User: A phenylalanine sits in a loop of this bacterial TusE/DsrC/DsvC family sulfur relay protein. How does the starting nanobody meet it?

Target: MAVIEYQGVSVAIDDDGYLAEPENWNEDVARAISENEGVGELTGDMMDVINFMRSYYKNYHSFPILNAVCKNVHQPQECVNEEFIDPLSAWKIAGLANPGEEVVSYLKR

Nanobody: QVQLQESGGGLVQAGGSLRLSCAVSGITASDAVVYWYRQAPGKQRELVAIIAPDGSTDYADSAKGRFTISRDNTKNTVYLQMDNLKPEDTAVYYCNARLGRSEYWGQGTQVTVSS

Modelled complex:
């Protein structure tokens, strides 16, 4: 377990970079994780993706189909890969739980 | 009580086809995200195909163009149509359903593709 310090916010993450306390997520936490992942500044379009992923996870305990994300947030196809390093980085920034090795491999595409 | 029951596995020649079924009871299949996974001996389990409640689908690269996931809401059943089967498709195939905070697994069905 590690603690990230970013812009006055302290965020606990596990050894794989997932948020240790998912109930503590907010936009400041998301910015800290984004810097830790090397993704950088979160734009409004990026936050739309993250908020959609969080809402989807609340309903299904699942990642969304990636092409459906972009359609639902009214962004070009491949928006997740173009705005983030990979879909896994978006997942981590969204503060969602480690989804397991099978899904991690899928999200690294 | 939620139950997922796979069927349709068996022995098939390379180039052949099989249709797997995942019969869902206790929940409505169209309310869940349903996955097909497979696990070959000595390998990590891998994701094969996904169907979302809205009917959208996705596939692992190894399955694209050969496998089709679908759902029949009147039978509360999810299918995996597997065409042009190859020996490397030999595995136990599992369905998995996720809804709310819950995750459900079937017990698996064996698919064996002979060369």
């Amino acid at each position: 377990m590690a603690v990230i310090e970013y812009q006055g916010v302290s965020v606990a993450i596990d050894d794989d970079g997932y948020l240790a306390e998912p109930e503590n997520w907010n936009e400041d936490v998301a910015r800290a994780i984004s810097e830790n992942e090397g993704v950088g500044e979160l734009t409004g379009d990026m936050m739309d993706v993250i908020n959609f992923m969080r809402s989807y996870y609340k309903n299904y305990h699942s990642f969304p189909i990636l092409n459906a994300v972009c359609k639902n947030v009214h962004q070009p196809q491949e928006c997740v890969n173009e705005e983030f390093i990979d879909p896994l980085s978006a997942w981590k920034i969204a503060g969602l739980a480690n989804p397991g090795e099978e899904v991690v491999s899928y999200l690294k595409r | 009580q939620v139950q997922l029951q796979e069927s349709g596995g068996g022995l098939v020649q390379a180039g052949g086809s099989l249709r797997l079924s995942c019969a869902v009871s206790g929940i409505t299949a169209s309310d869940a995200v349903v996955y097909w996974y497979r696990q070959a001996p000595g390998k990590q389990r891998e994701l094969v195909a996904i169907i979302a409640p809205d009917g959208s689908t996705d596939y692992a690269d190894s399955a694209k163009g050969r496998f089709t996931i679908s759902r029949d809401n009147t039978k509360n059943t999810v299918y995996l149509q597997m065409d042009n089967l190859k020996p490397e498709d030999t595995a136990v195939y599992y369905c998995n359903a996720r809804l709310g905070r819950s995750e459900y697994w079937g017990q698996g069905t064996q698919v064996t593709v002979s060369s």

Reply: Numbering sequentially along each chain, without an antibody scheme, that is target Phe63. The nanobody's Tyr35, Leu47 and Ile50 rest against it, while Val33 meets target Tyr56 and Tyr60 on the neighbouring helix. All structures and binding changes here are computed, not measured.

User: What does A52Y+S56E do in CDR2?

Reply: Predicted binding is much weaker. Binder Ala52 lies near target Tyr56 and Ile65, and binder Ser56 near Ile65 and Ala68. The larger side chains may crowd this spot, but the mutant has no reliable pose to inspect.

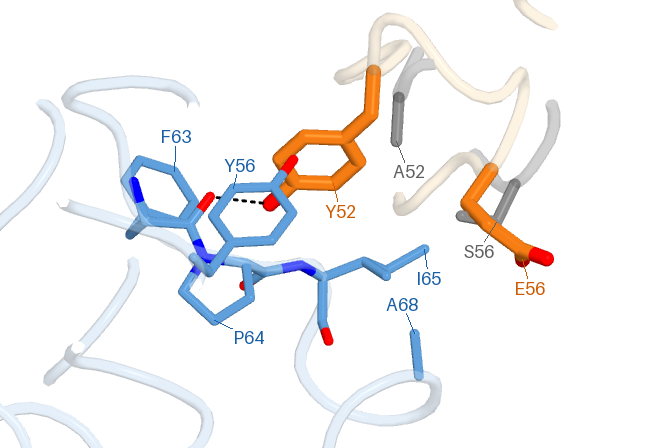
A52Y+S56E near target Tyr56, Ile65 and Ala68, with old side chains gray, new ones orange and target residues blue. In every panel, a dashed line is a polar contact in that particular model; the discussion ignores those that don't recur across predictions.

User: And A32Y+G100Q?

Reply: The modelled interface deteriorates. Gly100 in CDR3 makes a backbone hydrogen bond with target Asn59, which glutamine loses, perhaps because it bends less freely. CDR1 position 32 makes no lasting contact either way.

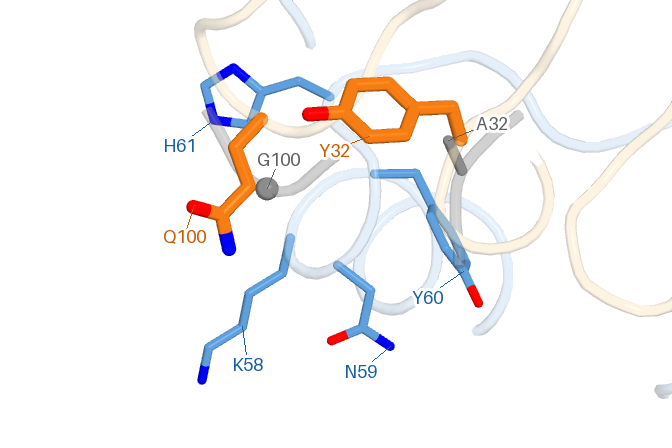
A32Y+G100Q, shown with target Asn59, Tyr60 and His61.

User: What about Y35H+S56D+R98T?

Reply: Predicted binding is stronger, making this the best design so far. In CDR1, His35 keeps tyrosine's hydrogen bond to target Ser62 and its contact with Phe63. Binder Asp56 adds a salt bridge to target Lys71. In CDR3, Arg98's bond to the target's His61 backbone gives way to Thr98 bonding to the Tyr60 backbone and lying against His61. The new charge pair plausibly helps, though no mutation is isolated.

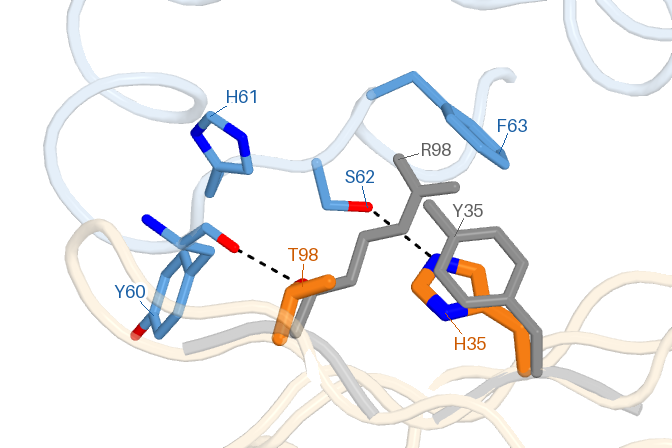
R98T and Y35H beside target Tyr60, His61, Ser62 and Phe63.

User: Building on that, Y59I+S102F+E103L?

Reply: This is predicted to weaken binding. Binder position 59 only grazes target Arg109 before and after. In CDR3, Phe102 loses serine's faint touch on target His61, and position 103 stays unengaged. These small differences hardly explain the decline.

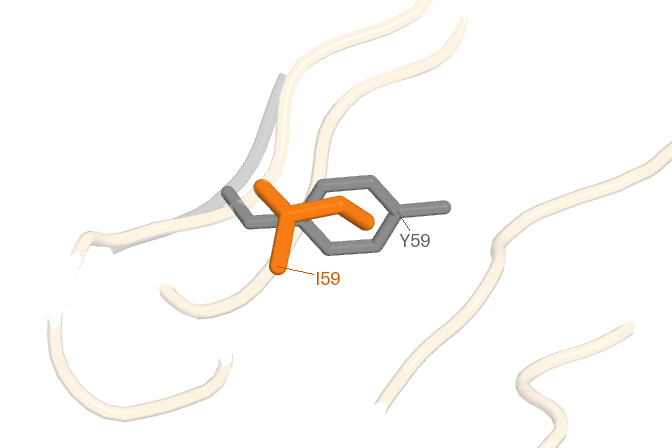
Y59I, with no target residue near enough to draw.

User: How does I50Y+G100F+R101H fare?

Reply: It is predicted to be severely damaging, and no dependable pose emerges. Ile50 in CDR2 nestles against target Phe63, Ile65 and Tyr106, while Gly100 now bonds to the backbones of target Asn59 and His61. Rings may fit poorly at either position. Binder Arg101 only skims His61.

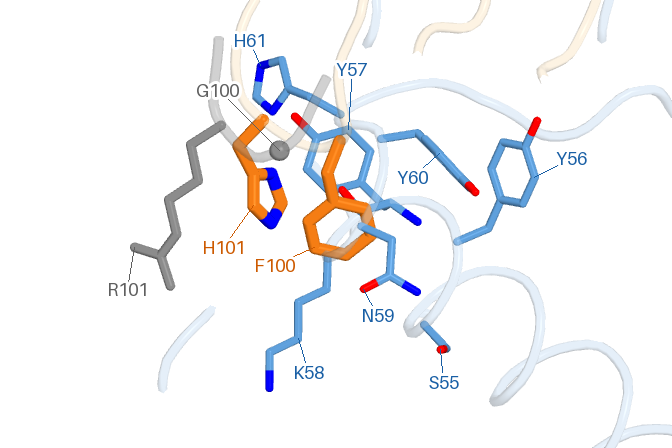
G100F and R101H laid onto the earlier pose, near target Asn59, Tyr60 and His61.

User: What happens with P53Y+L99A?

Reply: Predicted binding is far weaker. Pro53 in CDR2 and Leu99 in CDR3 both lean on target Tyr60. Tyr53 keeps that contact and adds target Tyr56, but Ala99 scarcely reaches Tyr60. Losing leucine's nonpolar surface or proline's rigidity may outweigh the addition.

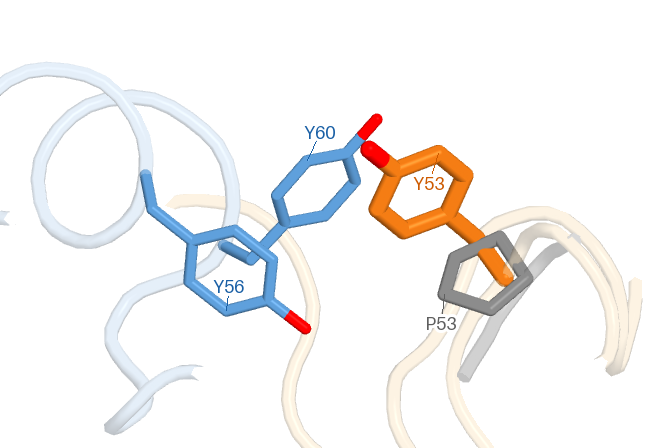
P53Y beside target Tyr56 and Tyr60.

User: And Y59F+R101K?

Reply: The modelled interface improves, and this becomes the best design so far. Binder position 59 sheds a hydroxyl and still brushes target Arg109; position 101 stays positive and still brushes target His61. The contacts leave the gain unexplained.

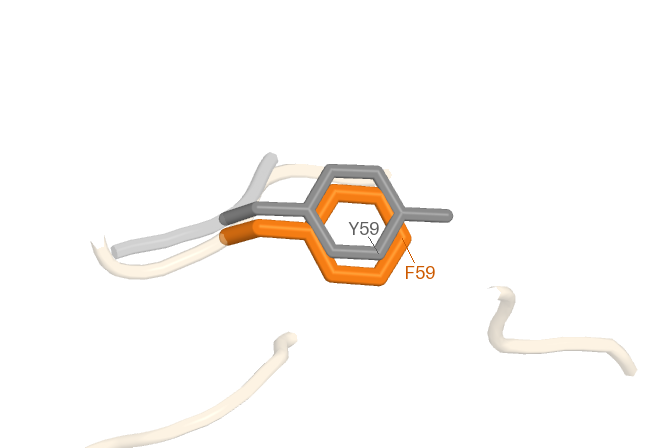
Y59F, with no target residue within drawing range.

User: What does H35Y+K101S do?

Reply: It is predicted to destabilize the complex greatly. Binder Tyr35 meets target Ser62 and Phe63 as histidine does, and Ser101 remains marginal. Elsewhere, binder Leu47 loses target Phe63, and Thr98 and Leu99 lose their hold on target Tyr60, despite new contacts with target Asn67, Ala68 and Glu102. The larger ring may shift the nanobody.

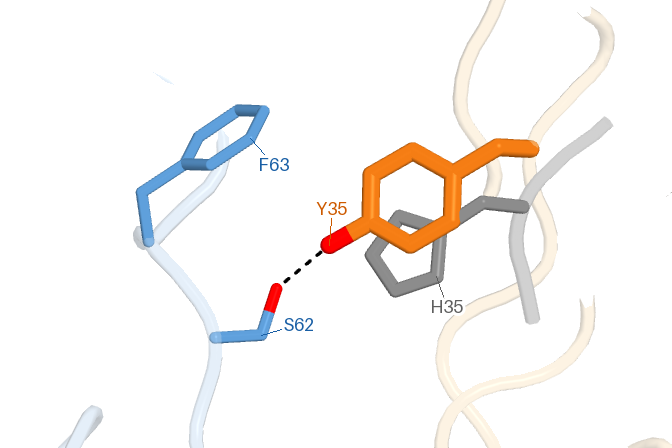
H35Y next to target Ser62 and Phe63.

User: What about P53F+L99F?

Reply: The modelled interface deteriorates sharply, leaving no trustworthy pose. Both original residues rest on target Tyr60, and the phenyl rings may be too bulky to share it.

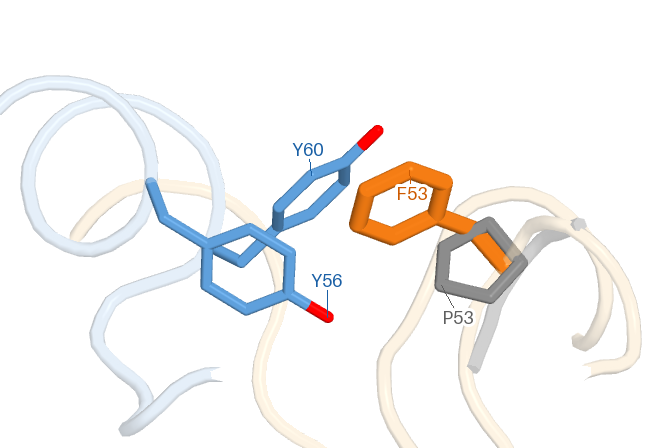
P53F laid onto the earlier pose, beside target Tyr56 and Tyr60.

User: And L99P+G100P?

Reply: Predicted binding is much weaker. Binder Pro99 hardly touches target Tyr60, Pro100 loses the backbone bonds to target Asn59 and His61, and Thr98 slips off His61. Proline lacks an amide hydrogen and restricts the backbone, which probably disrupts this pairing.

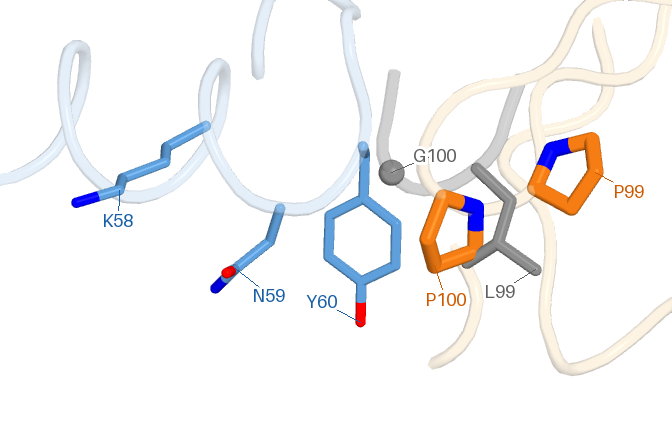
L99P+G100P near target Lys58, Asn59 and Tyr60.

User: How about I50F+S102D?

Reply: This is predicted to weaken binding greatly, with no credible pose. Binder Ser102 only grazes target His61, so the likelier cause is a rigid ring replacing Ile50 among target Phe63, Ile65 and Tyr106.

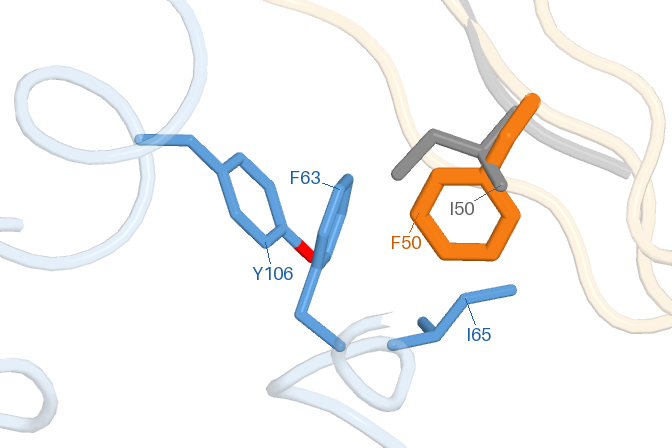
I50F laid onto the earlier pose, among target Phe63, Ile65 and Tyr106.

User: What comes of D31G+D58P?

Reply: The pair is predicted to be highly damaging, and the pose becomes uncertain. Asp31 in CDR1 is peripheral, but Asp58 in CDR2 touches target Ile65, hydrogen-bonds to Tyr106 and forms a salt bridge with Arg109. Proline cannot supply those polar interactions, a likely cost.

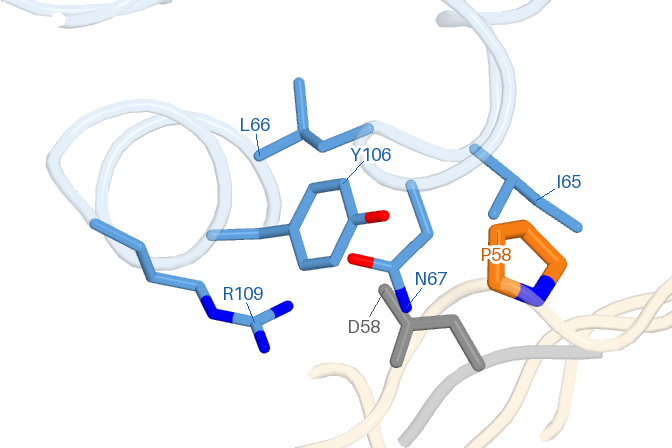
D58P laid onto the earlier pose, near target Ile65, Tyr106 and Arg109.

User: And H35Q+L99F?

Reply: Predicted binding is weaker. Binder Gln35 keeps target Phe63 but drops the Ser62 hydrogen bond, and Phe99 barely reaches target Tyr60. Binder Thr98 also loses target His61, and Gly100 its backbone bonds, suggesting that CDR3 is displaced.

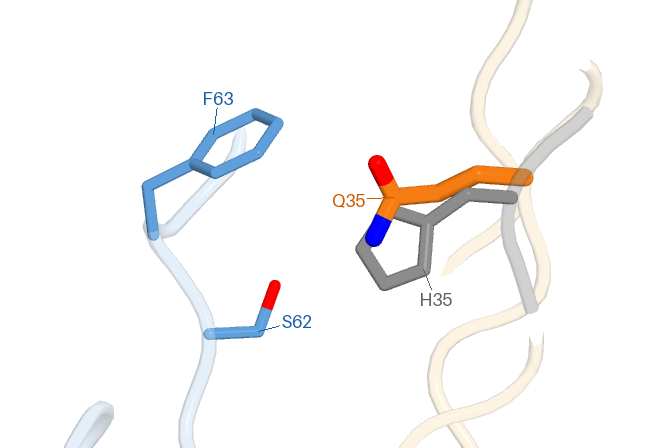
H35Q beside target Ser62 and Phe63.

User: What does D31N+A52D do?

Reply: It is predicted to stabilize the complex and is carried forward as the best design so far. Binder Asn31 stays at the fringe of target Tyr60. Asp52, however, hydrogen-bonds to target Tyr56 and sits against Ile65, both of which alanine only skims. Binder Asp56 gains target Ile65 and Ala68, and Thr57's backbone bonds to target Asn67, while binder Ile50 loses Tyr106 and Asp58 loses Ile65. A short acceptor facing a tyrosine hydroxyl probably helps CDR2 settle.

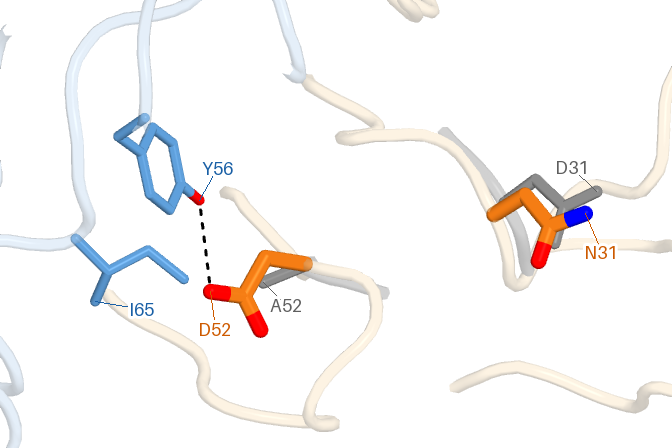
A52D and D31N, shown with target Tyr56 and Ile65.

User: From there, L99Y+G100R+K101R?

Reply: The modelled interface deteriorates. Binder Tyr99 merely brushes target Asn59 and Tyr60, where leucine sits snugly on Tyr60. Arg100 keeps the backbone bond to target Asn59 but loses the one to His61, and Arg101 stays marginal. Extra bulk seems to loosen the loop's fit.

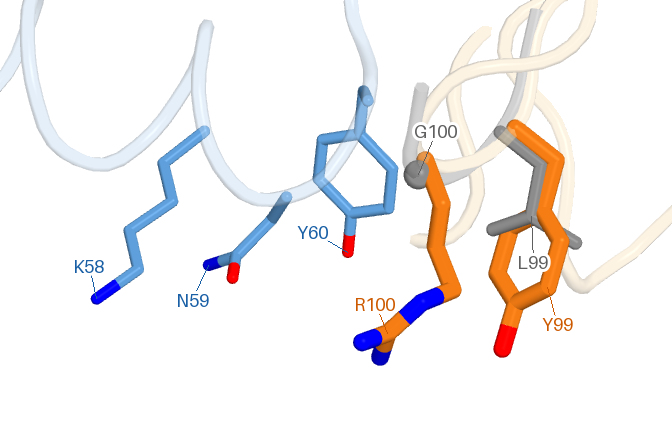
G100R and L99Y near target Lys58, Asn59 and Tyr60.

User: And I50Q+D52W+D54H?

Reply: Predicted binding is far weaker, without a reliable pose. Gln50 puts a polar group where isoleucine meets target Phe63 and Ile65, and Trp52 replaces the small partner of target Tyr56 with a large ring. Either could be costly; binder Asp54 only grazes target Asn72.

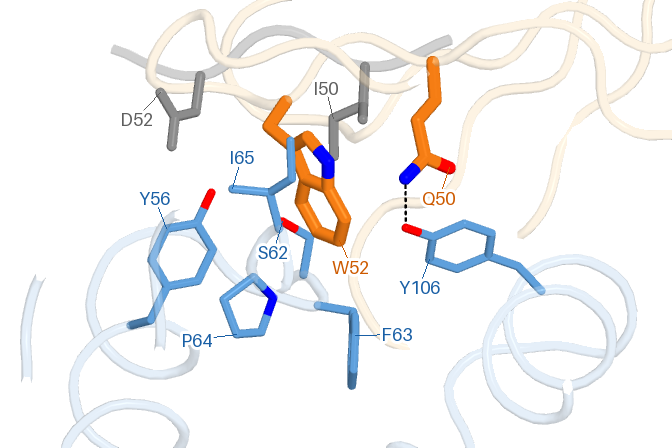
D52W and I50Q near target Tyr56, Phe63 and Ile65.

User: What about T98P+L99Q?

Reply: It is predicted to weaken binding. Binder Pro98 still lies against target His61 but loses the hydrogen bond to the Tyr60 backbone, and polar Gln99 leaves Tyr60. Binder Gly100 also loses its bond to target Asn59, and Asp56 its contact with Ile65.

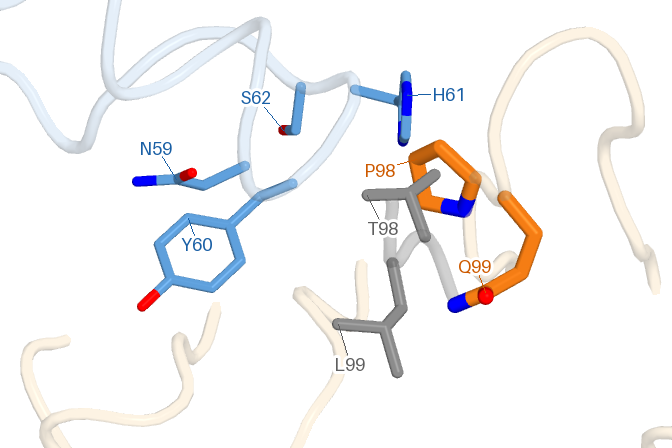
T98P+L99Q beside target Asn59, Tyr60 and His61.

User: Which design is best overall?

Reply: The one carrying D31N+Y35H+A52D+S56D+Y59F+R98T+R101K. Its predicted binding is much stronger than the starting nanobody's, and its interface is modelled with confidence.

Final design: QVQLQESGGGLVQAGGSLRLSCAVSGITASNAVVHWYRQAPGKQRELVAIIDPDGDTDFADSAKGRFTISRDNTKNTVYLQMDNLKPEDTAVYYCNATLGKSEYWGQGTQVTVSS

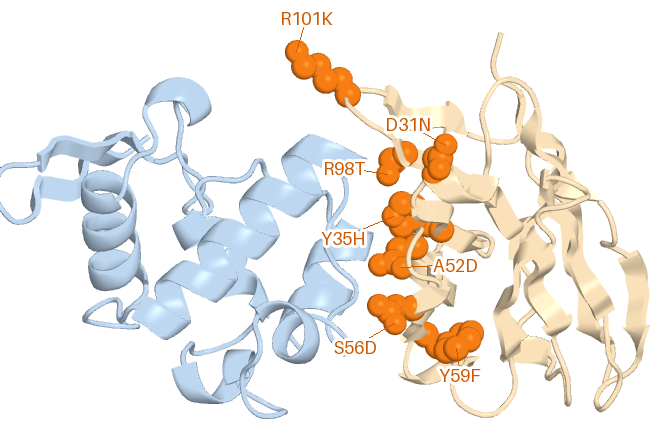
The whole final complex, with the target pale blue, the binder pale orange and side chains that differ from the start as orange spheres.

User: So what does this target want from a binder?

Reply: The predictions favor compact nonpolar side chains against its aromatic patch: binder Leu47 and Ile50 on target Phe63, and binder Val33, Pro53 and Leu99 on target Tyr60. Binder His35 suits the spot beside them, touching target Phe63 while bonding to Ser62.

Around that core, they favor short acids in CDR2: Asp52 for target Tyr56, Asp56 for target Lys71, and Asp58 for target Asn67, Tyr106 and Arg109. Framework Asp61 also pairs with Arg109. In CDR3, they favor Thr98 and a flexible Gly100, which bond to the target's backbone from Asn59 to His61.

They disfavor aromatic rings at binder positions 50, 52, 53, 99 and 100, prolines at 58 and from 98 to 100, and glutamine in place of Ile50 or Leu99. Since every mutant combines mutations, each single preference remains an inference.